Student: The target is the UPF0764 protein C16orf89 homolog from Danio rerio.

Target sequence: DVIDNILMSLSKGITYFDMQGSNINLDGVVGYIILQAQLREATRTWPHSDFLSLSQRAAAISMLKRLSKSLSTAASTLQETDPKYFKEFEPILDSSFWSLPGEWSSTDPSLVYTSVRAMECYDEHMSDKCMTFLLGTWKDNGTPCIVTKTCRDTMTQFGCPHYSLSHQLLYFMIGTMKGCSKMLKGDLRLSRVNITVGHYKRIFCSNMMKSNQDIFKNSLTGQMQDIFIENILLCGLVGFSDFYKLDWLQSILTWQDQEAGCFGKEEDISHIFEEFLDAPHKRVKRREKTLTDGCSSHMTGVAVSALGGFLNFYLSEQDITKRPII

Starting nanobody: DVQLVESGGGLVQPGGSLRLSCAASGFTFSRYAVGWFRQAPGKEREFIGAISGSGDSTFYAISEKGRFTISRDNSKNTLYLQMNSLRPEDTAVYYCAASYGWPFYSPSSYDYWGQGTLVTVSS

Predicted structure:
Amino acid sequence: DVIDNILMSLSKGITYFDMQGSNINLDGVVGYIILQAQLREATRTWPHSDFLSLSQRAAAISMLKRLSKSLSTAASTLQETDPKYFKEFEPILDSSFWSLPGEWSSTDPSLVYTSVRAMECYDEHMSDKCMTFLLGTWKDNGTPCIVTKTCRDTMTQFGCPHYSLSHQLLYFMIGTMKGCSKMLKGDLRLSRVNITVGHYKRIFCSNMMKSNQDIFKNSLTGQMQDIFIENILLCGLVGFSDFYKLDWLQSILTWQDQEAGCFGKEEDISHIFEEFLDAPHKRVKRREKTLTDGCSSHMTGVAVSALGGFLNFYLSEQDITKRPII
Amino acid sequence: DVQLVESGGGLVQPGGSLRLSCAASGFTFSRYAVGWFRQAPGKEREFIGAISGSGDSTFYAISEKGRFTISRDNSKNTLYLQMNSLRPEDTAVYYCAASYGWPFYSPSSYDYWGQGTLVTVSS
């Protein structure tokens, strides 16, 4: 049963968080925050069915209780260990910030770029700064929903690879979830072509889909697994259900460390360390943290939240009133 | 052997309407974004709008706000442009194009073009 397999994996991921949550950085904790939102929605809307479905829902409720308790401790630790980053991103550390899709859509291969830049278009410090302008955390009591010319140009450019691409999508997701849609629409009209926030999300996710298809066919190394899962997480949250593929789910499940419950566990990090030091794909220290057990904070976070997305999708497939019309 | 063939052009009075068609063959039509461009005498080709392969996303030049509607019928391999409230400034040769490149609103991004159909808006 697909639902049982997802719930078993999430339970292991939550147990890992119970034990290691104080060591997980902000990016990993955000993944668990999104999972909290997903479990709340799943338990609220669990379809009526037989006794097995009720026991699955009870397991999800129990997991939600455990997760909520551990998250309050983890948030306190983040405030102490990285107070500036915590202050900048505190609004997204609330599960109510994260909107879940009300309906499902599909990406469009005709929107895939003909060429992708060899290097990331911008670093994570730039994307973080642009997001703080949306969140209103760029200074104490800052005005939210500010779209600077630099951020508009950066976040709307086409042809970006990997993490700069996924962070372009995240920028528009955060803007939408913060309530900045009207400001984003107005500022984006400066081009001679009317490209809406919805258009950008579909363009970015169509390219994230192409990237995932290529990764799945060719190479599933550690760094590629991380971006593969991140693309599923983000585009699934937007509502692109074609990311919720059974064989992709099955792959993610095999990447979980069965004893620890984490993801990205590395026995020999020397080659991964050299790959992360390459300029186009280098992640900043605060965005990635390898814990003492070898687990990746970021990959664990994106994996549990992607699995929460799979949970909500497959539950909606059992509820025929929510099933997409195909 | 990609072909795009426009039809439906002609003479129309200001304020009138016209529907252009573009018949596509020689490629998997539904896999590609397709667009409409026009070229007035002495001017460069101007983007009008584009539609994604699925038809779910339509893009329009801001200057054509609300007057033109792009659609496609993938079962007939045909792209359409409905033009309303036509003005003399709309007089041009109208081209359909199939996109292989980015950005989709630049003429240089398109490898395949139709022969064009002339639209004349005159009293």
């Amino acid at each position: 049963d697909v639902i049982d397999n997802i719930l078993m994996s999430l339970s292991k991921g939550i147990t890992y968080f119970d034990m290691q949550g104080s060591n997980i950085n902000l990016d990993g904790v955000v993944g668990y925050i999104i999972l909290q939102a997903q479990l709340r929605e799943a338990t609220r809307t669990w379809p009526h069915s037989d006794f097995l479905s009720l026991s699955q829902r009870a397991a999800a409720i129990s997991m939600l209780k455990r997760l909520s308790k551990s998250l309050s401790t983890a948030a306190s630790t983040l405030q102490e260990t990285d107070p500036k980053y915590f202050k900048e991103f505190e609004p997204i550390l609330d599960s109510s910030f994260w909107s879940l899709p009300g309906e499902w859509s599909s990406t469009d291969p005709s929107l895939v770029y003909t060429s992708v830049r060899a290097m990331e278009c911008y670093d994570e410090h730039m994307s973080d700064k642009c997001m703080t302008f949306l969140l209103g955390t760029w200074k104490d009591n800052g005005t939210p929903c500010i779209v600077t010319k630099t951020c508009r140009d950066t976040m709307t450019q086409f042809g970006c690879p990997h993490y700069s691409l996924s962070h372009q999508l995240l920028y528009f997701m955060i803007g939408t979830m913060k309530g900045c849609s009207k400001m984003l629409k107005g500022d984006l009209r400066l081009s001679r072509v009317n490209i809406t926030v919805g258009h950008y999300k579909r363009i970015f996710c169509s390219n994230m889909m192409k990237s995932n298809q290529d990764i799945f066919k060719n190479s599933l190394t550690g760094q590629m697994q991380d971006i593969f899962i991140e693309n599923i997480l983000l585009c699934g949250l937007v509502g692109f259900s074609d990311f919720y593929k059974l064989d992709w789910l099955q792959s993610i499940l095999t990447w979980q460390d069965q004893e620890a419950g984490c993801f990205g566990k590395e026995e020999d990090i020397s080659h991964i360390f050299e790959e992360f030091l390459d300029a186009p794909h280098k992640r900043v220290k605060r965005r990635e943290k390898t814990l003492t057990d070898g687990c990746s904070s970021h990959m664990t976070g994106v994996a549990v939240s992607a699995l929460g997305g799979f949970l909500n999708f497959y539950l909606s497939e059992q509820d025929i009133t929510k099933r997409p019309i195909i | 052997d990609v072909q795009l063939v426009e039809s439906g052009g002609g003479l129309v009075q200001p304020g009138g309407s016209l529907r252009l068609s573009c018949a596509a063959s020689g490629f998997t039509f539904s896999r590609y974004a397709v667009g409409w461009f026009r070229q007035a005498p002495g001017k460069e080709r101007e983007f009008i709008g584009a539609i994604s392969g699925s038809g779910d996303s339509t893009f329009y030049a801001i200057s054509e706000k609300g007057r033109f509607t792009i659609s496609r019928d993938n079962s007939k391999n045909t792209l359409y442009l409905q033009m309303n409230s036509l003005r003399p400034e709309d007089t041009a040769v109208y081209y359909c194009a199939a996109s292989y490149g980015w950005p989709f609103y630049s003429p240089s991004s398109y490898d395949y073009w139709g022969q064009g159909t002339l639209v004349t808006v005159s009293s």

Tutor: All structures and binding changes here come from a computational model's assessment of each variant's interface, not from measurement.

Student: Numbering each chain sequentially, what does S99→D/S106→D/P107→E in the binder's CDR3 loop do?

Tutor: Predicted binding is far weaker. None of the original residues holds a steady target contact, and the variant cannot be placed reliably. Three added negative charges may disturb the loop, but this design alone cannot separate their effects.

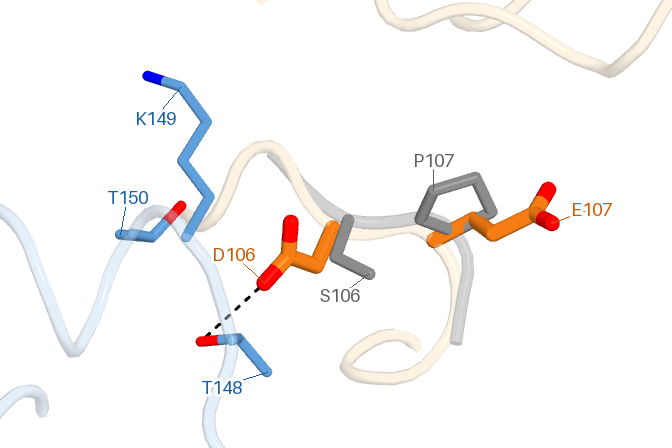
Binder S106→D/P107→E with target T148, K149 and T150, showing old side chains in gray, new ones in orange and target residues in blue. Each close-up shows one of several predicted models, with close polar atoms joined by dashes; the text goes by what most predictions agree on, which may be fewer bonds.

Student: What about S99→A/Y100→T in the same loop?

Tutor: The pair is predicted to be neutral, so the starting nanobody remains the template, the best design so far. Neither position engages the target consistently, before or after, and the ring at 100 appears dispensable.

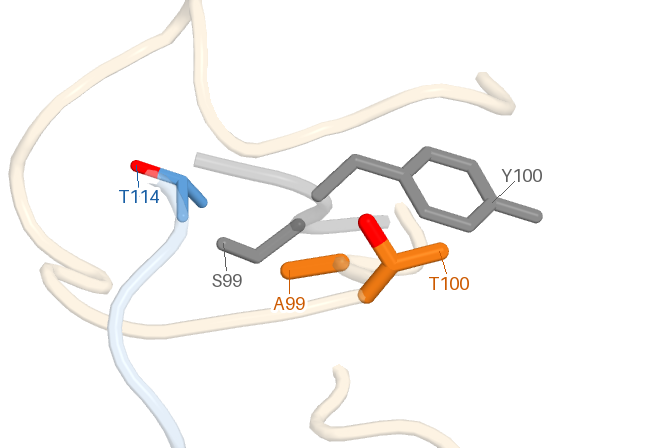
Binder S99→A/Y100→T, shown with target T114.

Student: And Y100→T with a framework substitution, as I62→V/Y100→T?

Tutor: Predicted binding is stronger, and this becomes the template. Valine, one carbon smaller than isoleucine, keeps the backbone hydrogen bond to target R192 and still rests against R192 and V193, though no longer N194. Binder T100 has no lasting contact. These contacts do not explain the gain.

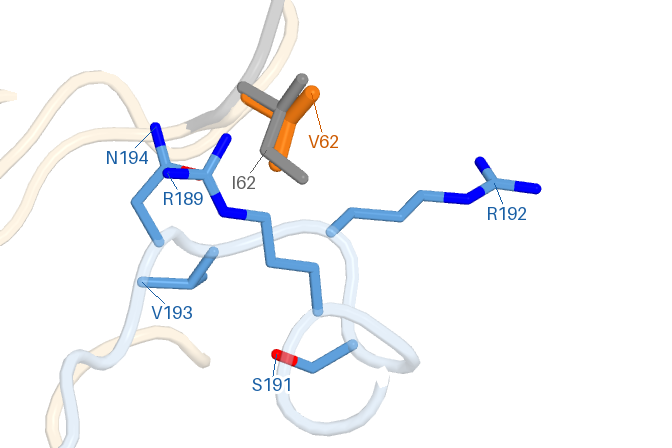
Binder I62→V with target R189, S191, R192, V193 and N194.

Student: What does S99→A do alone on that template?

Tutor: It is predicted to be deleterious and is dropped. Neither residue has a stable target partner, but nearby binder W102 loses its backbone hydrogen bonds to target V112 and T114, and binder G53 loses one to target D108, despite some added packing elsewhere. The serine hydroxyl may help shape CDR3, although the earlier neutral pair suggests this depends on context.

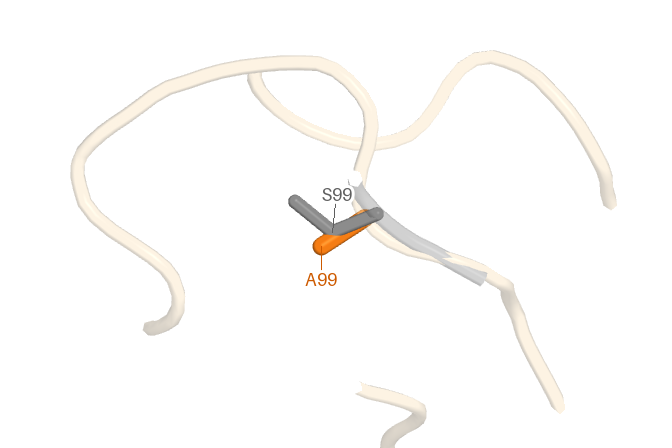
Close-up of binder S99→A.

Student: And the reversal V62→I?

Tutor: Predicted binding is weaker, so valine stays. Isoleucine adds contacts with target D187 and N194, yet binder W102 exchanges its backbone pairing with target V112 and T114 for other hydrogen bonds and leaves target I195. Valine is favored in this background, perhaps through how the whole nanobody sits.

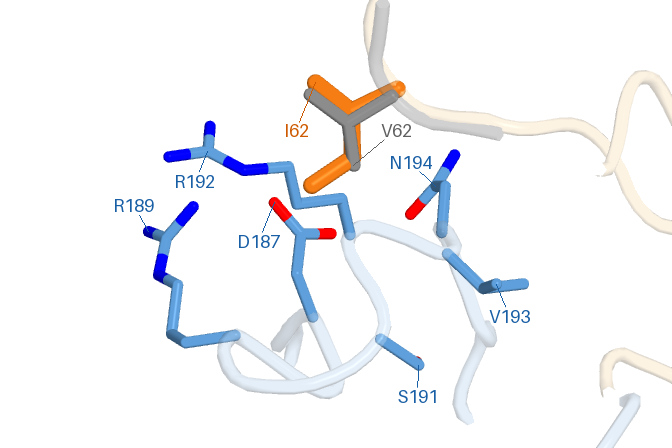
Binder V62→I with target D187, R189 and S191 through N194.

Student: How does P107→E fare by itself?

Tutor: It is predicted to be slightly beneficial and joins the template. Neither proline nor glutamate touches the target steadily from this CDR3 position, so the contacts leave the small gain unexplained.

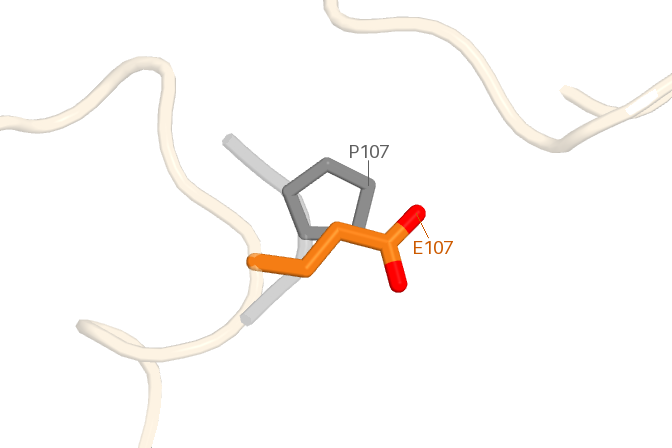
Close-up of binder P107→E.

Student: What happens with V62→I/T100→Y/S106→D?

Tutor: Predicted binding is about the same, and the template stands. I62 adds contact with target N194, position 100 still only grazes the target, and 106 stays unengaged. Target R202 trades a hydrogen bond with binder S57 for a salt bridge with binder D56. This sequence differs from the first, far weaker design only in having serine at 99, which implicates the aspartate there.

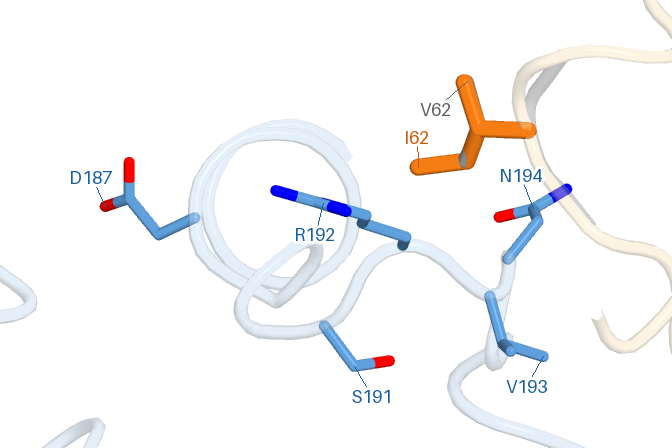
Binder V62→I beside target D187 and S191 through N194.

Student: And V62→I/S106→D/S109→E?

Tutor: That combination is predicted to be strongly deleterious. Binder S109, in CDR3, lightly brushes target T114 in the template, while the variant has no dependable bound arrangement. The other two substitutions are tolerated in the previous design, so suspicion falls on E109, possibly for crowding negative charge beside binder D106 and E107, though it is not tested alone.

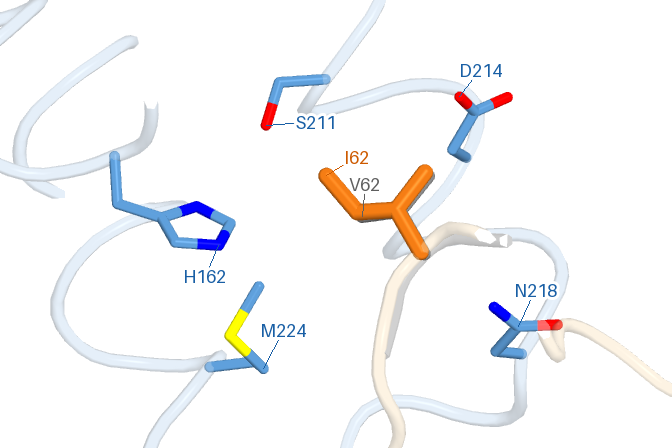
Binder V62→I with target H162, S211, D214, N218 and M224.

Student: What about S52→F/T58→Q/F59→L in CDR2?

Tutor: Predicted binding is much weaker. In the template, S52 hydrogen-bonds to target D108 and touches L111, the T58 backbone bonds to target H199, and F59 lies against target L111, H199 and I203. The variant's placement is too uncertain to read. Phenylalanine at 52 replaces a hydroxyl with bulk, and leucine at 59 removes a broad aromatic face; either could be costly.

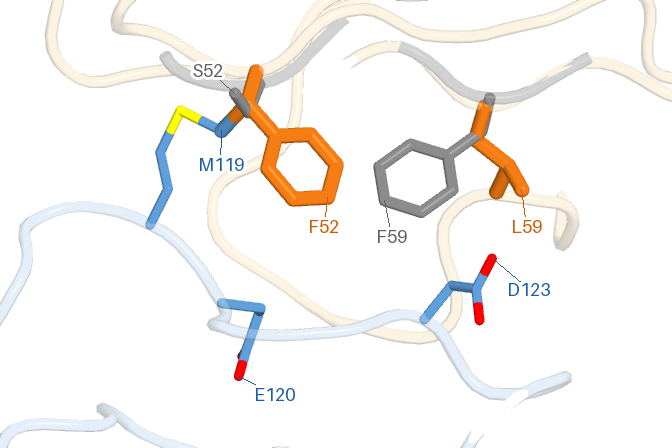
Binder S52→F/F59→L with target M119, E120 and D123.

Student: And G55→Y/S57→H/P103→E, spanning CDR2 and CDR3?

Tutor: This is predicted to be highly deleterious, leaving the template unchanged. Originally, S57 hydrogen-bonds to target R202, while G55 and P103 skim target D108 and T114, respectively. No trustworthy complex emerges afterward. Glycine and proline often set loop geometry, so altered shape is plausible, as is loss of the serine's bond.

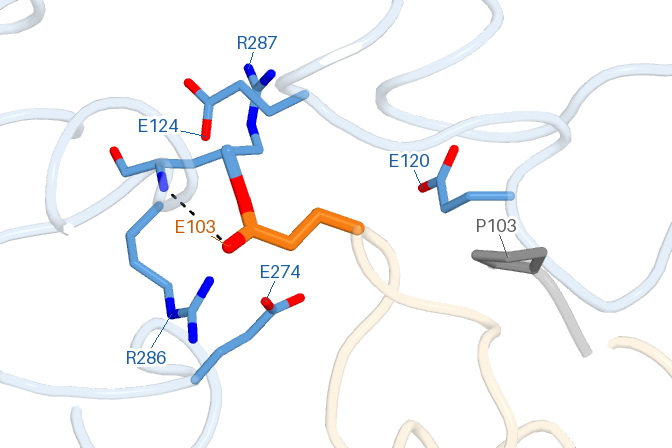
Binder P103→E with target E120, E124, E274, R286 and R287.

Student: How does V62→I/S99→A/S106→D compare?

Tutor: It is predicted to be neutral and is not kept. I62 preserves valine's contacts with target R192 and V193, and positions 99 and 106 still lack steady partners. Binder D56 gains a salt bridge to target R202, and binder F59 reaches target V193. Alanine at 99 again carries no net cost in combination.

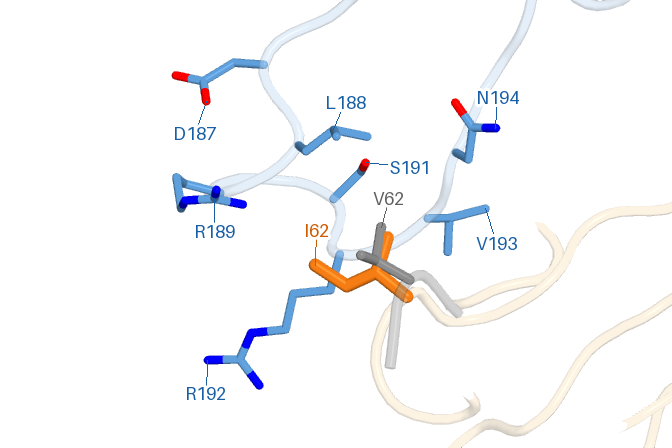
Binder V62→I with target D187 through R189 and S191 through N194.

Student: What about V62→I/T100→V/S106→D?

Tutor: Predicted binding is slightly stronger, making this the template. I62 adds target N194 to its contacts, and D106 makes no steady contact. Valine resembles threonine in shape but lacks its hydroxyl, and the faint contact at 100 shifts from target P109, S110 and V112 to T114. The otherwise identical design with tyrosine is neutral, so valine seems mildly preferable, for reasons the contacts leave unclear.

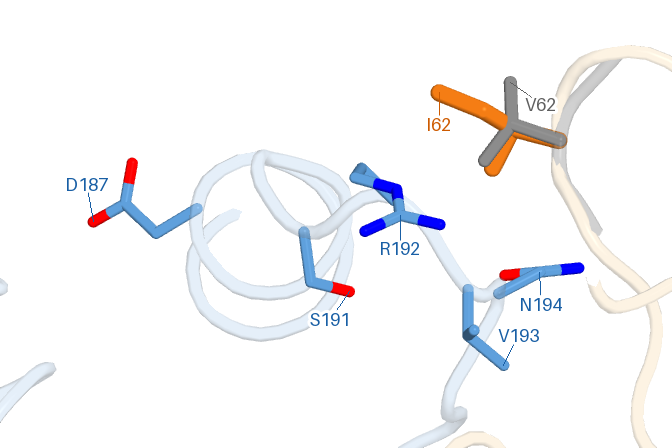
Binder V62→I alongside target D187 and S191 through N194.

Student: And S99→A/V100→T/S109→A?

Tutor: Together they are predicted to be deleterious. Position 100 still brushes target T114, while 109 no longer does. Binder W102 now leans against target V112 and T114 but loses its backbone bonds to them and its contact with target I195. That resembles S99→A alone, though any of the three could contribute.

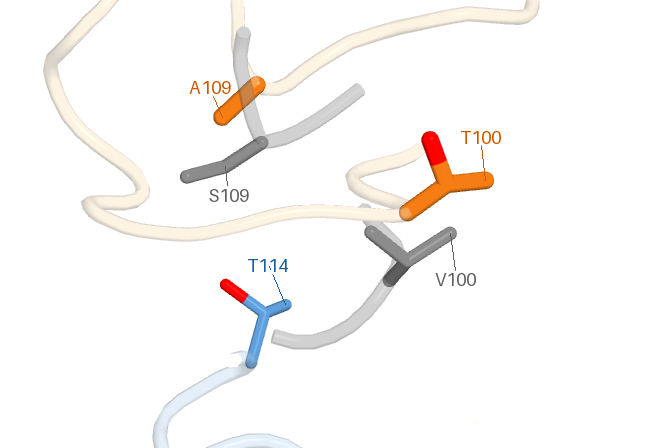
Binder V100→T/S109→A with target T114.

Student: What does G101→N do in CDR3?

Tutor: Predicted binding is far weaker. Glycine sits just within reach of target S110, V112 and T114, whereas asparagine presses against T114. Neighboring binder W102 loses its backbone pairing with V112 and T114 and its contact with target I195, despite gaining a different hydrogen bond to T114. Glycine's small size or flexibility probably lets the two backbones meet.

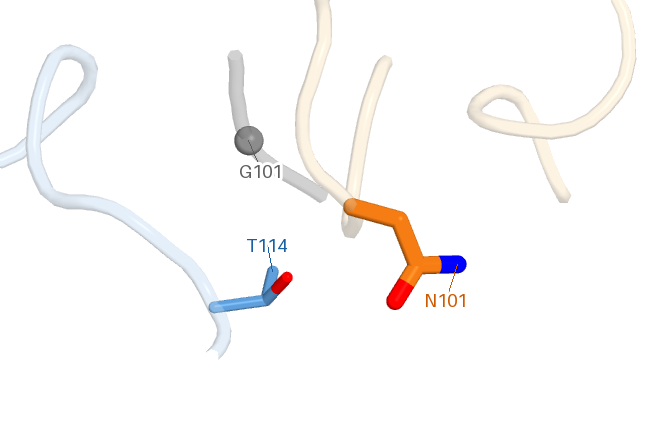
Binder G101→N with target T114.

Student: Which design is best overall?

Tutor: The template from V62→I/T100→V/S106→D. Relative to the start it carries Y100→V/S106→D/P107→E, with isoleucine restored at 62. Its predicted binding is far stronger than the starting nanobody's, and its interface is modelled with confidence.

Final sequence: DVQLVESGGGLVQPGGSLRLSCAASGFTFSRYAVGWFRQAPGKEREFIGAISGSGDSTFYAISEKGRFTISRDNSKNTLYLQMNSLRPEDTAVYYCAASVGWPFYDESSYDYWGQGTLVTVSS

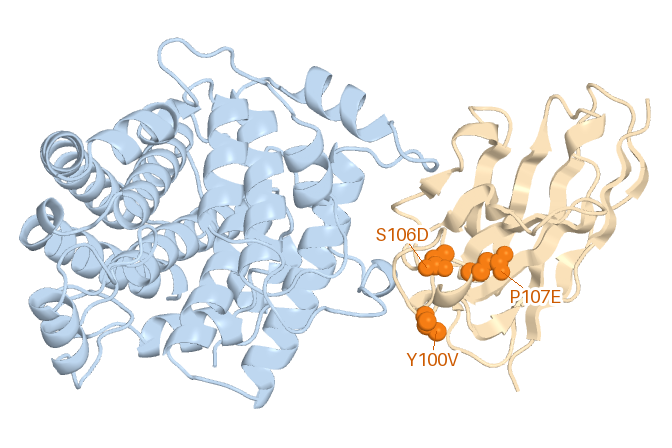
The whole final complex, with the target pale blue, the binder pale orange and the side chains from Y100→V/S106→D/P107→E as orange spheres.

Student: So what does this target want from a binder?

Tutor: The predictions favor aromatic side chains on its hydrophobic patches: binder W102 against target L111, Y113, F158, I195 and I203, binder F59 and F104 around target L111, and binder F47 and Y105 on target V193. Small polar side chains supply hydrogen bonds, from binder S52 and S54 to target D108 and from binder S57 to target R202. These roles rest mainly on modelled contacts, since none of these positions is varied alone.

Backbone pairing also appears important, joining binder Y60 and I62 to target N194 and R192, and binder W102 to target V112 and T114. Position 62 takes valine or isoleucine, depending on background. In CDR3, the predictions favor glycine at 101, serine at 99 and, mildly, valine at 100 and glutamate at 107, with aspartate tolerated at 106. They disfavor aspartate at 99, asparagine at 101, the combined substitutions tried in CDR2 and possibly glutamate at 109.